# Fitting a minibinder to the helices of FlgN

The site on the flagellar protein FlgN from Planctomycetota is mostly helical, with leucines, valines and isoleucines set among charged side chains. A 75-residue minibinder has to cover this greasy surface while accommodating the polar groups around it.

Target sequence: MTTTLSQRLRDLVRLLDDMHALHGELLSAVQDKIGAMRRADREGVATVIEREQALIERVQERESCRRMLMDAIGRELGMSPAAARKMNAAALAERLDRPSGARLLTAARSLREAASELAKVNRVAGRMSREIVAHLQRVFESIREVGAEPIGYAPTGTRTSSLEQRLVDAVG

Starting binder: PSPEFMEWIVEFIAFLKRRIAELEASGDDSAETRRKIRRNKSLLIDAILFKLLVDNPAFDGGPGPAGRRLNAWLN

Modelled complex:
Amino acid sequence: MTTTLSQRLRDLVRLLDDMHALHGELLSAVQDKIGAMRRADREGVATVIEREQALIERVQERESCRRMLMDAIGRELGMSPAAARKMNAAALAERLDRPSGARLLTAARSLREAASELAKVNRVAGRMSREIVAHLQRVFESIREVGAEPIGYAPTGTRTSSLEQRLVDAVG
Amino acid sequence: PSPEFMEWIVEFIAFLKRRIAELEASGDDSAETRRKIRRNKSLLIDAILFKLLVDNPAFDGGPGPAGRRLNAWLN
């Protein structure tokens, strides 16, 4: 294996380890978001969302770097750009010496497990979000069903005044 | 959520803030008035949380296209 290929593979494994750590931070942030939502902590949810967005941007940057490293590794292996783009972690490991392939697969497995855990917790957060949406949509549709006709015909009876009374009636 | 619903949410938040202020200013300390305040505050929190969640790229629970590409590469 060439010195250049060896360096690029070390950089790739380091990048996967960095991404693994970022996925751990994301997992913690999503768990905090769920907790804040359960407590109805609006400020806490807003703070966590900002942290989550920053972490997502860092993951996106790392994923862009991973694609660039794969392109460079593919060139070192004499592959077309199209073939390199289709090469997943396992396919790359098969082209390496056994110690290098094993290190790559260990890093990739750890990251895959972290991503799987994040996906599970994201599904919980998603269900909670959909419950909020469903509740608000029921209120919205209830008001829309009633609001087709104005109450009376006062010359200046604005839509806002009539809407506000319907909102009071619907909400209490 | 439809564009009509999104526009309504903004107006609904404004309504709930006004309604809570009116109920709190009434000076009525009855159990019924306290229930109305709690209900309106609960809905206000829900509406604000909804808007925060929808305004962010992670609303549907993931890092988006980059996450999908990474997952495909990892298998």

All structures and binding changes here are computed, and none is measured in the lab. Every mutation is made in the binder and judged against the template, the best design so far.

## Design 1

N56Y with W73Y is predicted to be neutral. Loop residue Y56 keeps target I49, adds Q53 and hydrogen-bonds to E50. In helix 3, Y73 gives up target L12 and L16 but retains the backbone hydrogen bond to A89. Gains and losses may cancel, and neither mutation is kept.

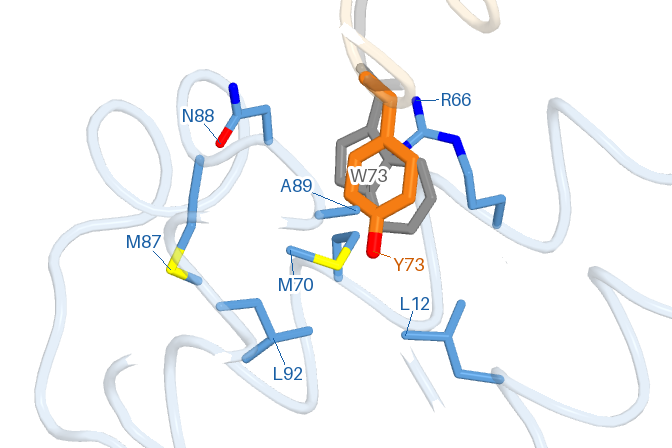
W73Y near target R66, M70 and A89, with the old side chain gray, the new one orange and target residues blue. In every panel, a dashed line is a polar contact in that particular model; only those that persist from model to model count as bonds in the text.

## Design 2

F59I decreases predicted affinity. This loop residue moves from target S129 to L26, E52, I56, L118 and N122, while binder P57 loses target Q53. The new contacts look reasonable and do not explain the decrease.

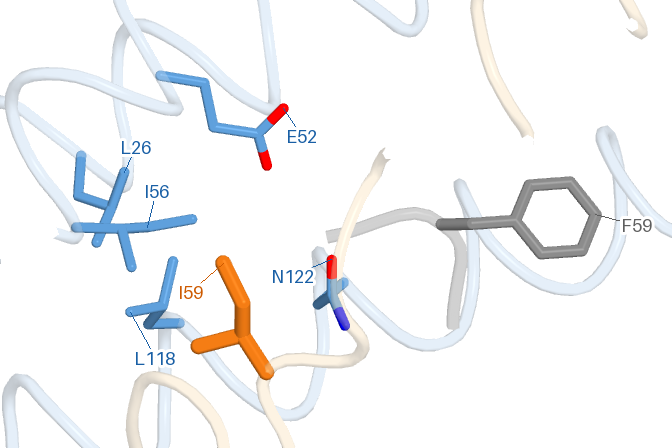
F59I near target L26, I56 and L118, with the old binder laid onto the new pose.

## Design 3

With L49W, predicted binding is reduced. In helix 2, leucine lies against target V45 and I132. Tryptophan keeps V45 but exchanges I132 for M37 and I49, and binder D46 loses its hydrogen bond to target H135. The large ring may disturb how the helix sits.

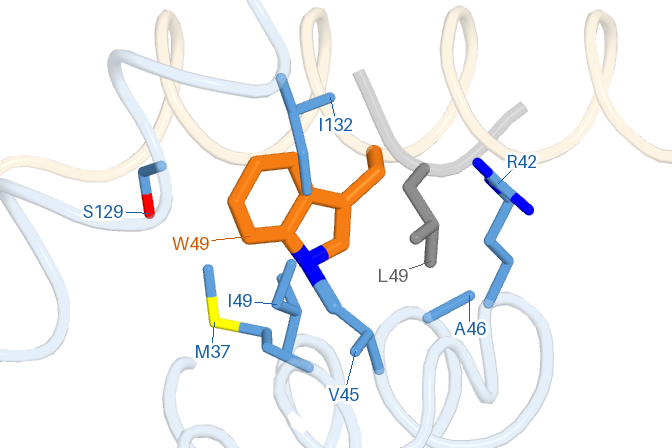
L49W among target M37, V45, I49 and I132.

## Design 4

F15L is predicted to be deleterious. The helix 1 phenylalanine covers target E164, L167 and V168, whereas leucine reaches only L163 and E164. Binder F12 also loses target V171. In this template, the ring probably helps cover the target's nonpolar C-terminal stretch.

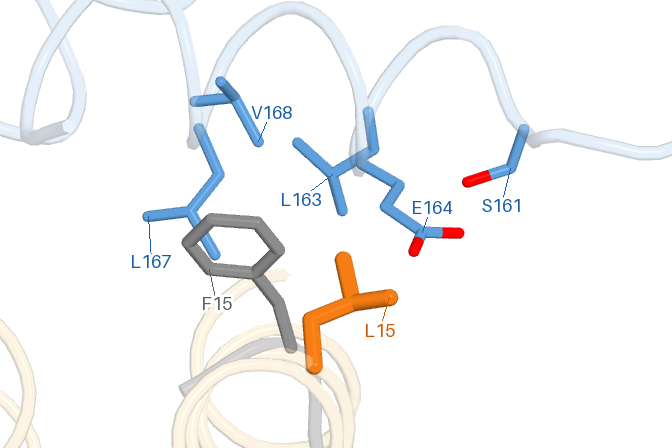
F15L beside target L163, E164, L167 and V168.

## Design 5

Predicted affinity decreases with N40T and L53I, both in helix 2. T40 lacks asparagine's hydrogen bond to the backbone of target G172, and I53 keeps target S129 but loses M37. Either loss could be responsible.

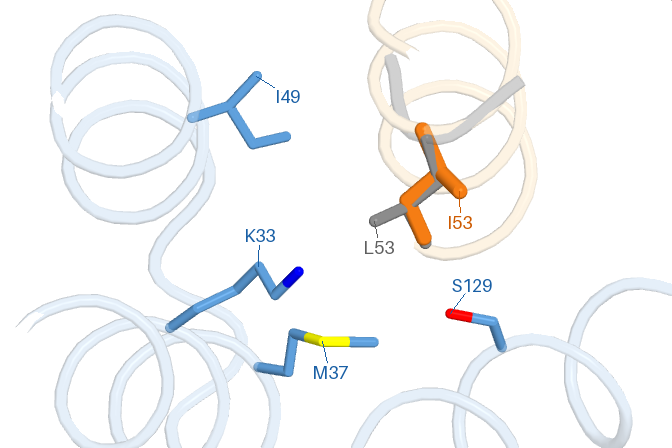
L53I near target M37 and S129.

## Design 6

F15Y leaves predicted binding unchanged. Tyrosine preserves the ring's contacts with target E164, L167 and V168 and hydrogen-bonds to the V168 backbone, while binder F12 loses target V171. The extra bond brings no evident net gain, so F15 stays.

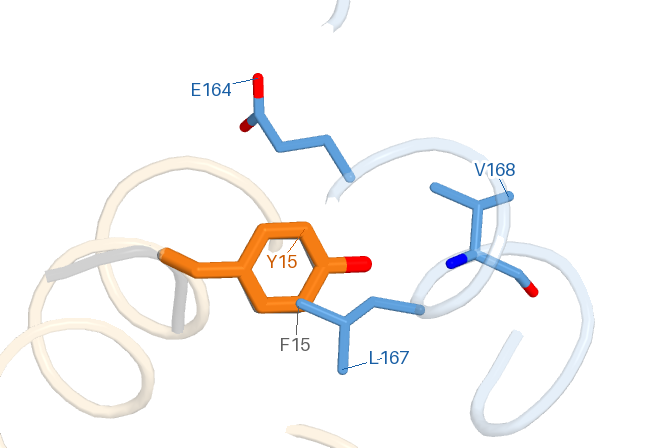
F15Y against target E164, L167 and V168.

## Design 7

L43V reduces predicted binding. Valine still meets target V171, but the binder loses its I9 contact with target L136 and its D46 hydrogen bond to H135. A shorter, β-branched side chain may support helix 2 less well.

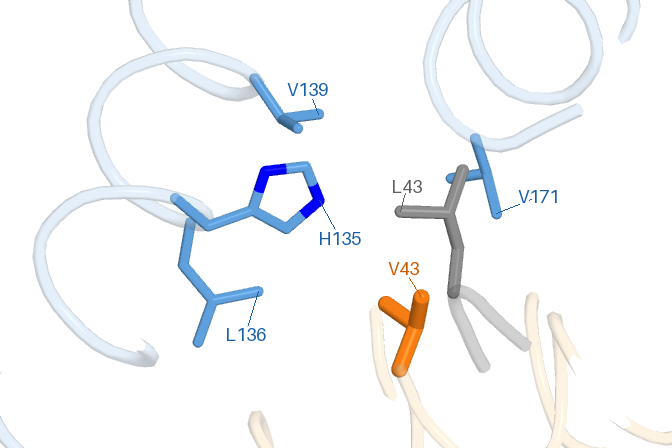
L43V near target H135, L136, V139 and V171.

## Design 8

Together, I48W and W73F are predicted to be beneficial. W48 in helix 2 rests on target R42 as isoleucine did, now offering an aromatic face that could suit arginine. F73 loses target L12 and the hydrogen bond to M87 but keeps the backbone bond to A89. Neither mutation can be credited alone, and both enter the template.

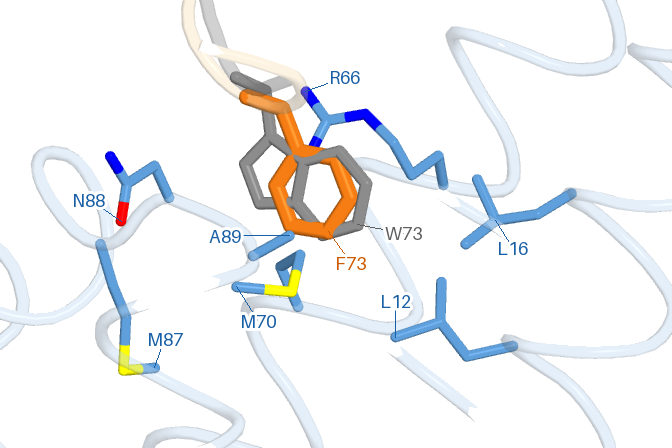
W73F among target L16, R66, M70 and A89.

## Design 9

Predicted affinity increases with F73Y. The ring trades target L16 for M87 and retains R66, M70, N88 and A89. Elsewhere, binder N56 gains a hydrogen bond to target E52. Tyrosine may suit this partly polar pocket better than phenylalanine, although its hydroxyl makes no evident bond. Y73 joins W48 in the template.

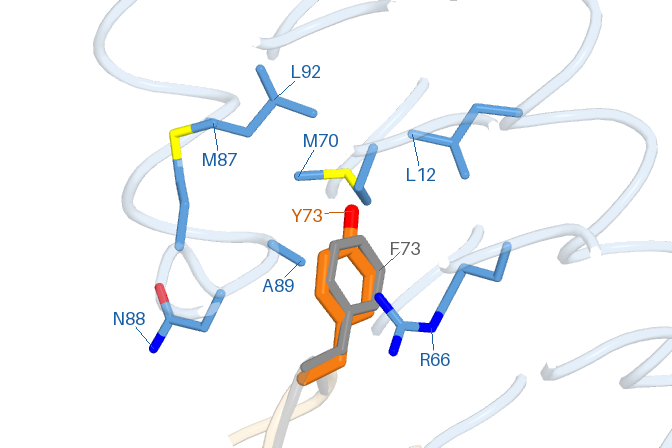
F73Y among target R66, M70, M87 and A89.

## Design 10

L16I is predicted to be deleterious. This helix 1 residue goes from grazing target V171 to packing against it, but binder R39 loses its hydrogen bond to the V171 backbone and F12 loses target L136. The closer contact may come at its neighbors' expense.

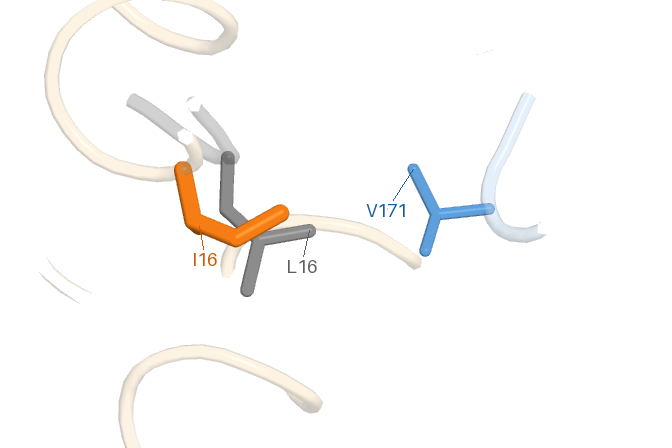
L16I beside target V171.

## Design 11

A58P improves predicted binding. Alanine only brushes target K33, E52 and I56, whereas proline settles against G126. The pose shifts, with binder P1 reaching target Q137 and F5 leaving L136 to gain E141 and R144. Proline restricts the backbone and may hold the loop in a favorable shape. P58 is carried forward.

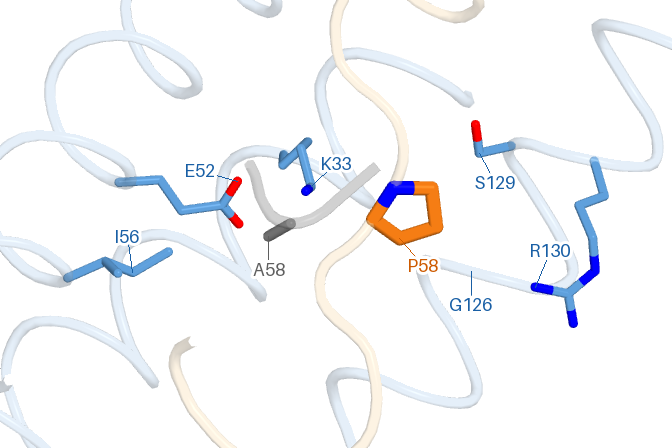
A58P near target E52, I56 and G126.

## Design 12

Predicted affinity decreases with F59Y. In this template, phenylalanine nestles among target V30, E52, I56, L118 and N122, with a backbone hydrogen bond to N122. Tyrosine touches only I56 and V59, and the recently gained helix 1 contacts disappear. Since isoleucine also scored lower earlier, the site may favor a ring without a hydroxyl.

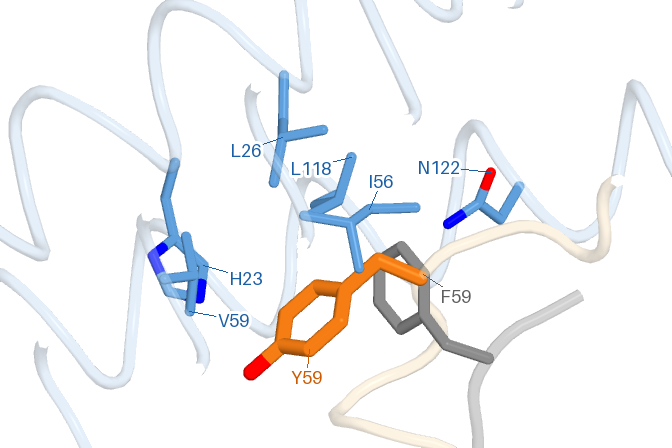
F59Y near target I56, V59, L118 and N122, with the old binder laid onto the new pose.

## Design 13

Combining N56W and Y73I reduces predicted binding. W56 moves from target I49 to Q53. I73 makes no lasting contact, forfeiting the pocket around target M70 and the bond to A89, and binder R69 loses its salt bridge to target E63. A loosened helix 3 is a plausible cause, though W56 may contribute.

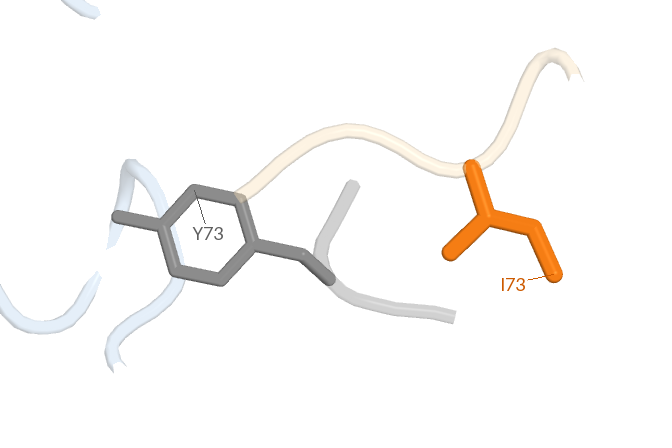
Y73I with the old binder laid onto the new pose and no target residue close enough to draw.

## Design 14

The pair F5Q and L70F is predicted to be neutral. In helix 1, Q5 replaces packing against target Q137, F140, E141 and R144 with a hydrogen bond to Q137. In helix 3, F70 keeps target M19 and L111 and adds L16, E63 and R66. One may offset the other, and neither is retained.

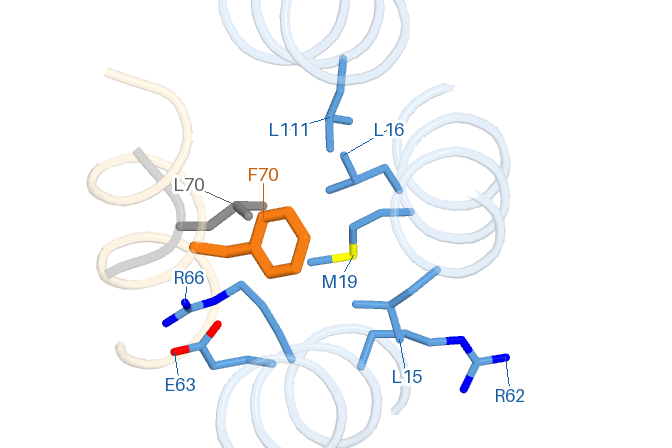
L70F among target L16, M19, R66 and L111.

## Design 15

Predicted binding is unchanged with F15L and R39V. L15 lets go of target L167 and V168, and V39 in helix 2 lacks arginine's hydrogen bond to the target V171 backbone. The contacts do not explain this tolerance. F15L alone was deleterious in Design 4, so the shifted pose or V39 may alter its cost. The template stays the same.

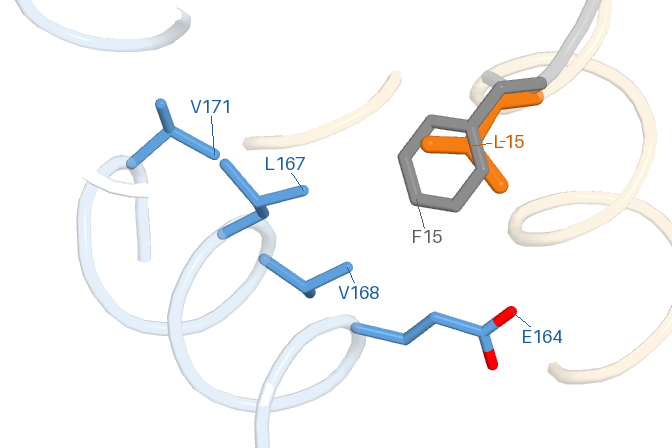
F15L near target E164, L167 and V168.

## Design 16

K36R with L49Y sharply decreases predicted affinity. In helix 2, R36 draws closer to target G172, while Y49 keeps V45, adds M37 and I132, and hydrogen-bonds to the D41 backbone. However, binder P1 loses target Q137, and F5 loses E141 and R144. As with L49W, a bulky ring may unsettle the fit, but R36 could share the blame.

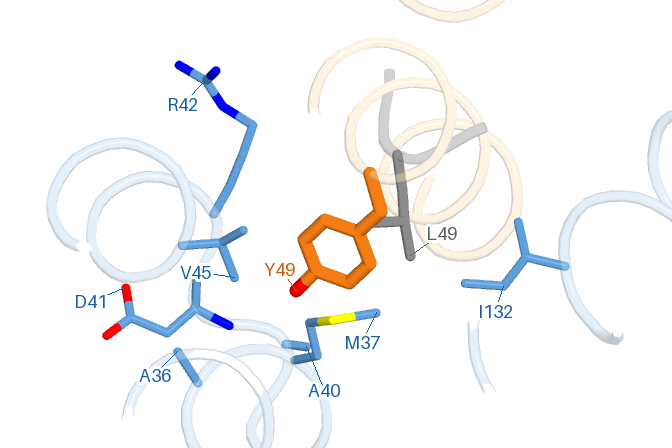
L49Y among target M37, D41, V45 and I132.

## What the target wants

The best design is Design 11, which differs from the start by I48W, A58P and W73Y. Its predicted binding is greatly improved, and its interface is modelled with confidence.

Final binder: PSPEFMEWIVEFIAFLKRRIAELEASGDDSAETRRKIRRNKSLLIDAWLFKLLVDNPPFDGGPGPAGRRLNAYLN

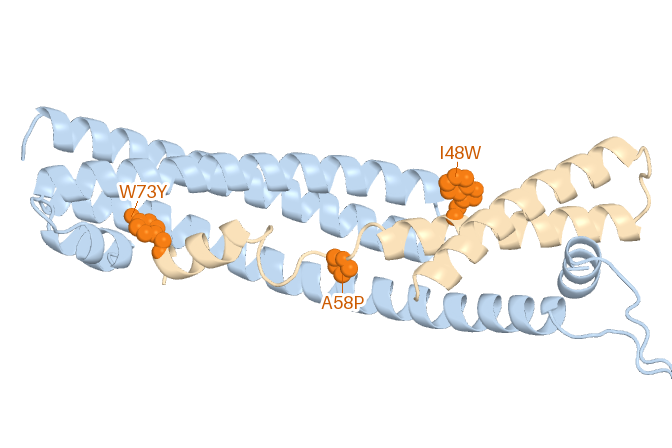
The final complex, with the target pale blue, the binder pale orange and side chains that differ from the start as orange spheres.

The predictions favor a broad nonpolar face. Binder F5, W8, F12 and F50 gather around target F140, and salt bridges from binder E4, R18 and R69 reach target R144, E164 and E63. Most of these residues were never varied individually, so their roles are inferred from structure.

In helix 3, the predictions favor an aromatic residue at 73 beside target R66, M70 and A89, with tyrosine ahead of phenylalanine. In the loop they favor proline at 58 against target G126 and phenylalanine at 59 near I56 and L118. Tryptophan at 48 is compatible with target R42, though its own contribution is unresolved. Position 15 accepts phenylalanine or tyrosine, while leucine's effect depends on context.

The predictions also favor keeping leucine at binder positions 16, 43 and 49. They argue against β-branched replacements at 16 and 43, large rings at 49, and isoleucine or tyrosine at 59. An added contact or hydrogen bond is most promising when the rest of the interface stays seated.